# Side-chain edits in a minibinder against a DUF218 domain-containing protein

The starting design was a 66-residue minibinder with three helices and an acidic tail, modelled against a DUF218 domain-containing protein from the Parcubacteria group.

Target sequence: MKMVKTGGENFQEWLEVVDAVYSGNGASREAIFVHGWPDLIKETMAFVAKLYLESDRPKVVLNGLATYGVGAPGVSKCRDLLLEHGVVASDIHEIPDAKYTHAEADEFMKFAASRALSSATIVSVPQHLLRAFLTDFAVMKTAGLTLSLYPRIVPRESFGWQEMYEFMPLLKKEPERATRLARFATECVRVLEYRARMEAGEKGYDIASISEAHKYLHRHKR

Starting binder sequence: MSDTGLIIAAAIYILLKMFGNKKDFEKEARKYLKRHGISLKDYEKIADEVDEYLDDDFDDDDDDDF

Folding the sequences together gives this model.
Amino acid sequence: MKMVKTGGENFQEWLEVVDAVYSGNGASREAIFVHGWPDLIKETMAFVAKLYLESDRPKVVLNGLATYGVGAPGVSKCRDLLLEHGVVASDIHEIPDAKYTHAEADEFMKFAASRALSSATIVSVPQHLLRAFLTDFAVMKTAGLTLSLYPRIVPRESFGWQEMYEFMPLLKKEPERATRLARFATECVRVLEYRARMEAGEKGYDIASISEAHKYLHRHKR
Amino acid sequence: MSDTGLIIAAAIYILLKMFGNKKDFEKEARKYLKRHGISLKDYEKIADEVDEYLDDDFDDDDDDDF
Repeated sequence: MKMVKTGGENFQEWLEVVDAVYSGNGASREAIFVHGWPDLIKETMAFVAKLYLESDRPKVVLNGLATYGVGAPGVSKCRDLLLEHGVVASDIHEIPDAKYTHAEADEFMKFAASRALSSATIVSVPQHLLRAFLTDFAVMKTAGLTLSLYPRIVPRESFGWQEMYEFMPLLKKEPERATRLARFATECVRVLEYRARMEAGEKGYDIASISEAHKYLHRHKR
Repeated sequence: MSDTGLIIAAAIYILLKMFGNKKDFEKEARKYLKRHGISLKDYEKIADEVDEYLDDDFDDDDDDDF
């Protein structure tokens, strides 16, 4: 494993960011942005619908991809599930199809700017939520936007961290297969690697530093 | 072990692995393990599980620009 330069982040801030992202209970009354993954689709849509009903009908924004993995459901299944759970059709919106996390964040922030949103609930599968949030935050900052972002995870009873999941990615030649915990660990590696690539000037790897994310997530603590 | 304990243990393992052998980080890790009620034995089980998926087959280019 290569050593990855982290740009001065510290251990305590890392663990506190992880804890804050995964223990948050905030929600936007304006929007719920759902990152596309073919894992936990039923559980995620049920949770999104619950947040929607509890949050006074925010816009629900989905990734417009026809499939989230080879042979897997995509936006149409997610829309159908939301309708079944009582989400009003006119509250469901789609960003253009985006095949990776940074593209999803780019399209969502265009949507947010066009609607002058001041907040959004960020939903993703448990194993991806950390990198999804850090990407959304970085793209928000680059776009000059100042939304309040509320990362949220599906209820603990809806999944297992040590359960296997499997799907065929759109852009890889082999199946994605792991426990959710192991994938969360590789997402931590990707956060470090993408940050190093971004700092080296590579395009498409925008991701927040842990120090910036820590300040943002704890901004109301004095 | 709680769900929070699982992800904290996995994060600790990755940070120790990626930052190299820094003694101050080992002290911080032990503090966080204790705060979350994670025994060293449980931490080592999680570290072994994670390490199985971090071998040389990891490819960091697959997801992002295609």

Binder helix 1 lay along a largely hydrophobic surface that included target L15, V18, W161, L181, F184 and V189. Helix 2 covered target F11, helix 3 ran past target A178 to T186, and the tail formed salt bridges with target arginines.

All structures were computed, and each outcome reflects a prediction about the interface rather than a measured affinity. Every mutant was built on and compared with the current lead, initially the starting design, and edits were kept only when predicted affinity increased.

## Helix 1 and the flanking helices

The mutant I7W, L54F, F66I left predicted affinity about unchanged. In a shifted pose, binder W7 kept target Y22 and F184 but traded V18 and W161 for P126, R180 and L181. Binder F54 met target V189 instead of M1 and T186, and I66 settled against target G36, L65, Y68, K99 and Y100.

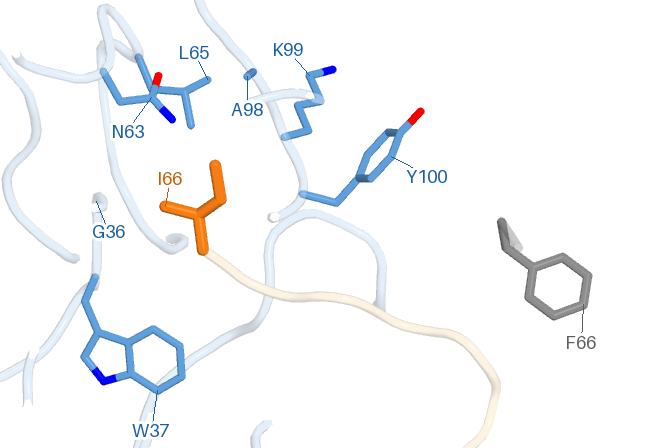
F66I near target G36, L65, K99 and Y100, with the old binder laid onto the new pose, the old side chain gray, the new one orange and target residues blue. Here and below, any dashes link polar atoms that lie close in one sampled model; only those that persist from model to model count as bonds in the text.

With L6Y alone, predicted affinity decreased. The tyrosine retained the leucine's packing on target W161, Q162 and L181 and added a hydrogen bond to Q162, so the local contacts did not explain the decline.

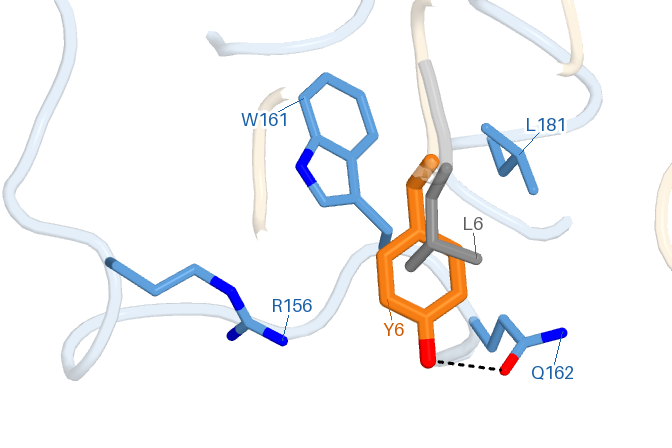
L6Y beside target W161, Q162 and L181.

Predicted affinity fell sharply for I14K, E49K, D62G, and no reliable pose emerged. Binder I14 had rested on target A185, C188 and V189, a nonpolar patch where burying a lysine would probably be costly. However, the edits also removed the side chains of binder E49, hydrogen-bonded to target Q162 and T179, and D62, which touched target K172.

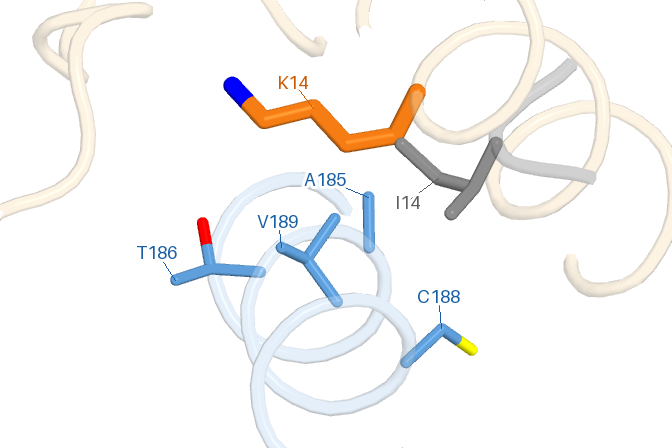
I14K with target A185, C188 and V189.

Y53R, in helix 3, was predicted to be damaging. Arginine kept the contacts with target A178 and A182, formed a salt bridge with E176 and hydrogen-bonded to the R177 backbone. It also brought positive charge close to target R183, which, along with the loss of the ring, may have outweighed those gains.

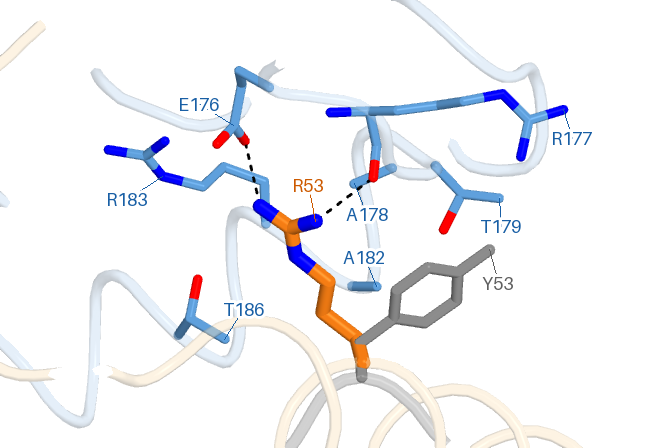
Y53R among target E176, A178, A182 and R183.

Combining I7L, I14L and F25W caused a large decrease in predicted affinity. Binder L7 lost target V18, whereas L14 kept the isoleucine's partners and W25 extended from target F11 to G8 and E9. Preserving hydrophobic character was evidently insufficient, though no single edit could be blamed.

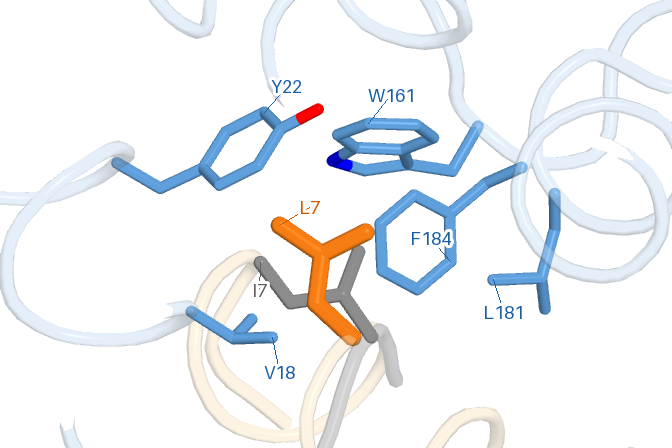
I7L near target V18, Y22, W161 and F184.

Predicted affinity also fell with I8V, L15N, E49D. Binder V8 remained marginal to the interface, while the polar N15 kept target F11 but lost target W14 and L15. The shorter binder D49 no longer hydrogen-bonded to target Q162 and T179. Either loss could have contributed.

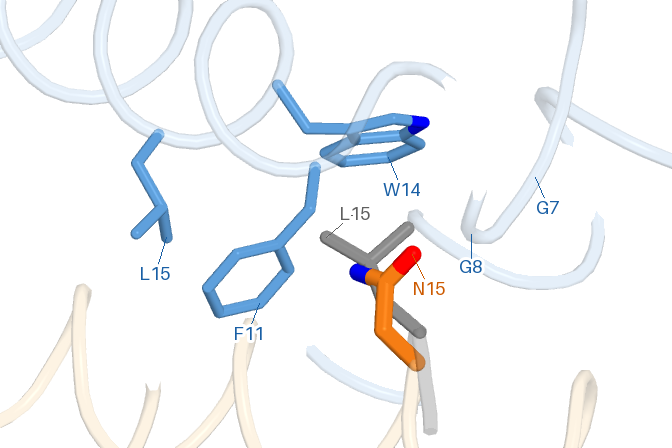
Binder edit L15N beside target F11, W14 and L15.

The mutant A11V, E49K, D59A was predicted to be damaging. Binder V11 added target W14 and L15 to its contact with F184, but nearby binder I12 and I14 lost contacts, possibly through crowding. Binder K49 gave up the glutamate's hydrogen bonds, and position 59 had no stable partner before or after.

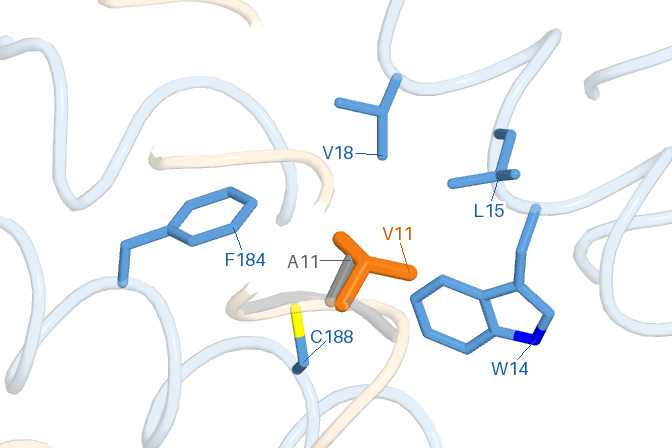
Binder edit A11V near target W14, L15 and F184.

## Helix 2, the tail and neighboring contacts

Y32R, I46W, D60R lowered predicted affinity greatly, leaving no dependable pose. Binder Y32 had packed on target Q12 and L15 and hydrogen-bonded to E16, I46 had touched target L181, and D60 had paired with target R197. Lost aromatic packing, excess bulk and charge reversal were all plausible causes.

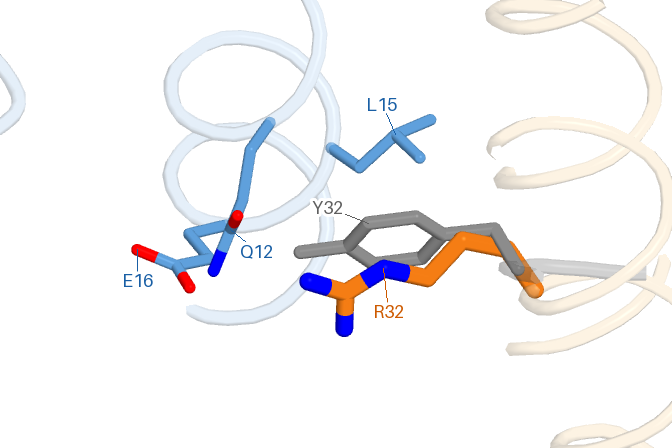
Y32R with target Q12, L15 and E16.

For I7F, D65E, F66N, predicted affinity fell steeply. Binder F7 kept the isoleucine's partners, but binder L6 lost target L181 and A10 lost target F184, suggesting that the ring disturbed its neighbors. In the tail, E65 reached target P169, and N66 only grazed the surface, as the phenylalanine had.

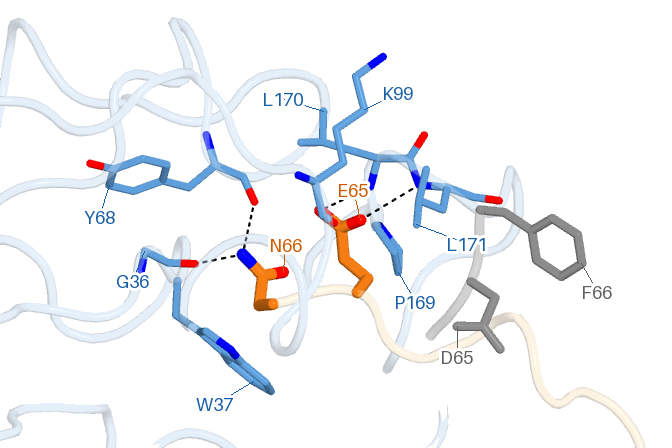
F66N and D65E near target G36, K99 and P169, with the old binder laid onto the new pose.

A10G, M18Y, E49Y was predicted to be severely damaging, and its placement was uncertain. Glycine removed the methyl group that had met target L181 and F184 and may have loosened helix 1. Rigid rings replaced both binder M18, which had fitted against target M1, V4, V189 and L192, and the hydrogen-bonding E49.

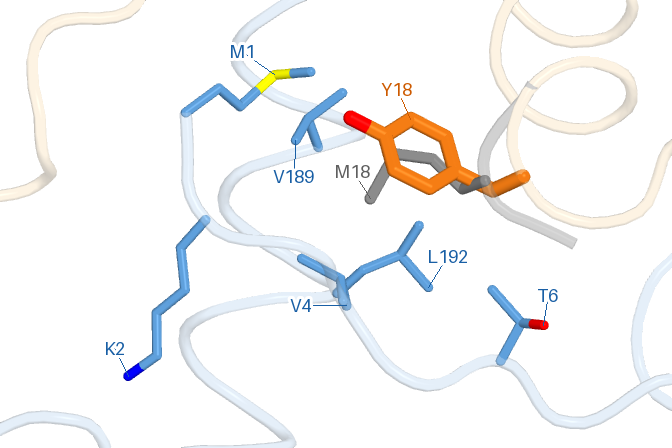
M18Y with target M1, V4, V189 and L192.

F25I was predicted to be tolerated, with no clear change. Isoleucine packed on target F11 as phenylalanine had, suggesting that this helix 2 contact did not require a ring.

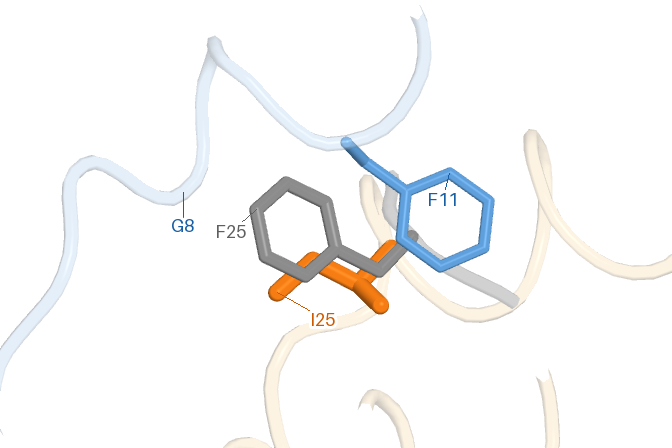
F25I beside target G8 and F11.

Predicted affinity held roughly steady with F66Y. Where phenylalanine had brushed the target, tyrosine packed on target G36, K99, Y100 and L170 and hydrogen-bonded to E104 and the G36 backbone. These added contacts may have counted for little at the end of a flexible tail.

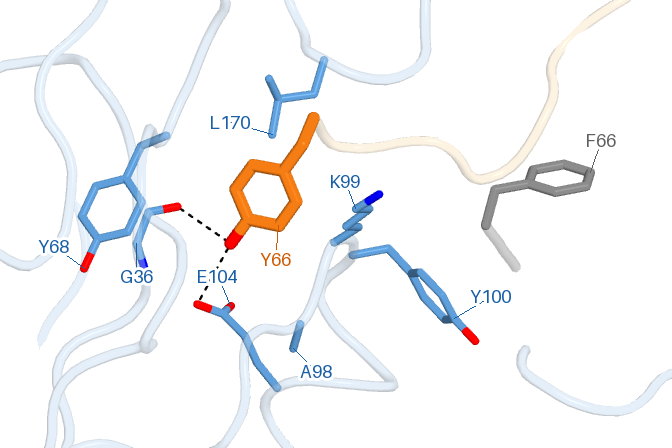
F66Y near target G36, Y100, E104 and L170, with the old binder laid onto the new pose.

## The surfaces around target F11, Q162 and A182

Predicted affinity decreased for F19M, Y53L, D59I. Binder M19 gained packing on target G8, E9 and F11, L53 kept target A178 and A182 and added T186, and I59 stayed peripheral. Binder E49 lost its hydrogen bond to target Q162, but the cause of the decline remained unclear.

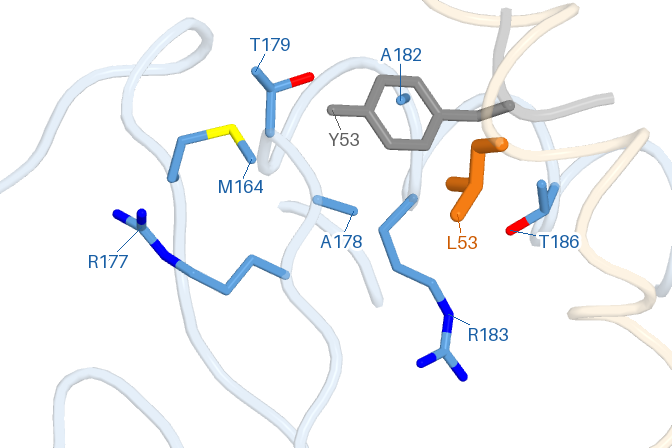
Y53L near target A178, A182 and T186.

With L6Y, F25I, E28I, predicted affinity increased, and this mutant became the current lead. Binder Y6 again hydrogen-bonded to target Q162, and I25 stayed on target F11. Binder I28 replaced a charge beside F11 with a hydrophobic group and also reached target Q12, while binder F19 gained contact with F11. Since neither L6Y nor F25I had helped alone, the gain probably depended on E28I or on the combination, although E28I was never tested separately.

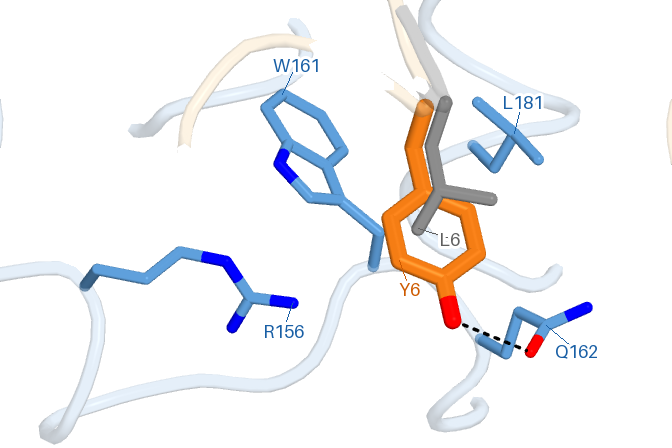
L6Y with target R156, W161, Q162 and L181.

E49Y made little difference to predicted affinity. Tyrosine replaced the glutamate's hydrogen bonds to target Q162 and T179 with packing on both and a bond to the Q162 backbone, while binder Y6 lost its bond to Q162. The exchange appeared balanced, suggesting that E49Y alone did not explain the earlier large drop with A10G and M18Y.

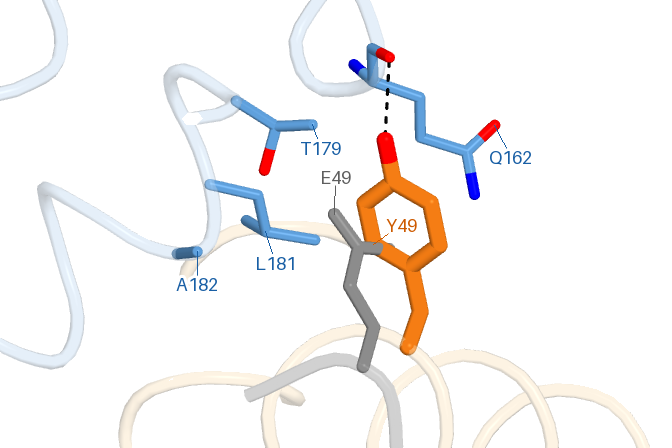
E49Y beside target Q162 and T179.

I25W, Y32L, D65E produced a large fall in predicted affinity. Binder W25 still met target F11, but L32 kept only target L15, losing Q12 and the hydrogen bond to E16. In the current lead, binder D65 had paired with target R131, R183 and R190, whereas E65 lay against target M168 instead. Both sites thus lost polar interactions, and their effects could not be separated.

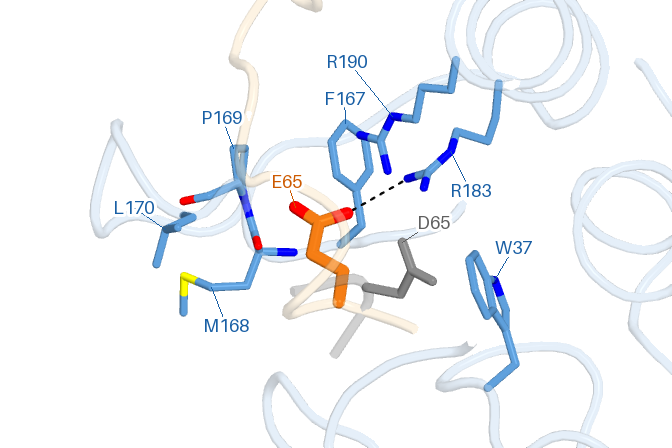
D65E near target M168, R183 and R190.

V50I was predicted to be advantageous and was carried into the current lead. Both side chains packed on target A185, and the extra carbon probably filled the space over this small residue more completely. Helix 1 and the loop before it also gained contacts, including binder A11 with target F184.

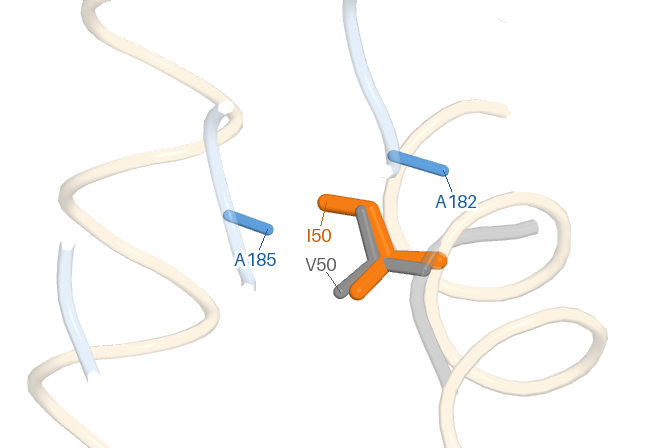
V50I beside target A182 and A185.

Predicted affinity fell with I50T, Y53E, D63P, and the pose shifted. The more polar binder T50 left target A185 for L181. Binder E53 hydrogen-bonded to target T179 but lost A178, and P63 lost the aspartate's contact with target K172. Reduced hydrophobic packing along helix 3 was a plausible explanation.

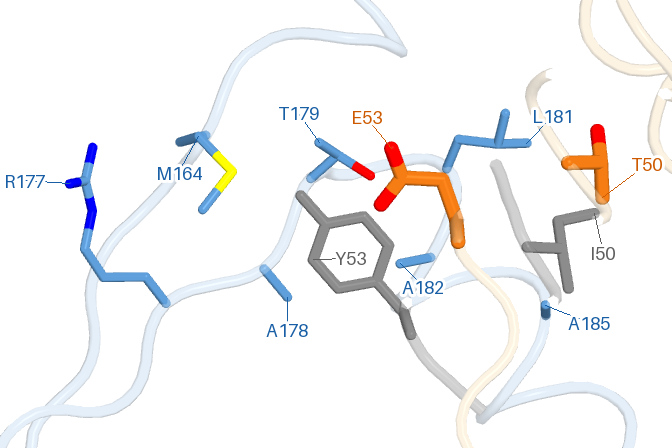
Y53E and I50T near target A178, T179, L181 and A185.

## The interface as a whole

The best design carried L6Y, F25I, E28I and V50I. Its predicted affinity was far higher than that of the starting design, and its interface was modelled with confidence.

Final binder sequence: MSDTGYIIAAAIYILLKMFGNKKDIEKIARKYLKRHGISLKDYEKIADEIDEYLDDDFDDDDDDDF

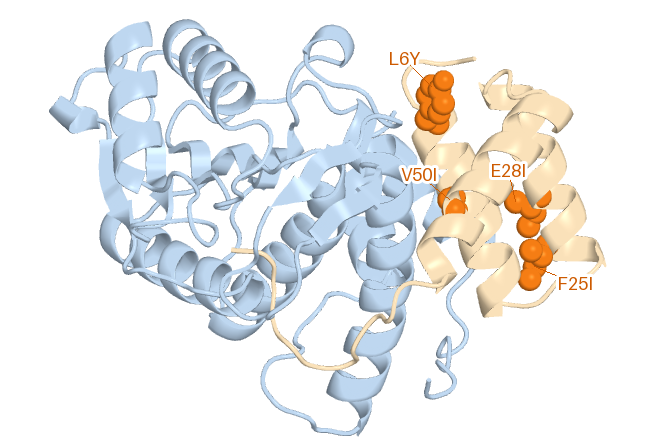
The final complex, with the target pale blue, the binder pale orange and side chains that differ from the start as orange spheres.

The predictions favored a closely fitted hydrophobic face on binder helix 1. Binder I7 lay against target V18, Y22, W161 and F184, with small A10 and A11 over F184. Binder I14 covered target A185, C188 and V189, binder L15 met target F11 and W14, and binder M18 reached target V189 and L192. Most of these preferences were inferred from combined edits.

Around that face, the predictions favored isoleucine at binder position 50 over target A185, and isoleucines at 25 and 28 around target F11, together with Y6 beside target Q162. They also favored keeping binder Y32, which combined packing with a hydrogen bond to target E16, and Y53 over target A178 and A182. Binder position 49 accepted glutamate or tyrosine, both able to reach target Q162 and T179.

The predictions disfavored arginine at binder position 53 and, less certainly, charged or polar residues at 14, 15 and 50, tryptophan at 25, and glutamate in place of D65. Additional contacts or hydrogen bonds, especially at the tail's tip, were not enough by themselves to raise predicted affinity.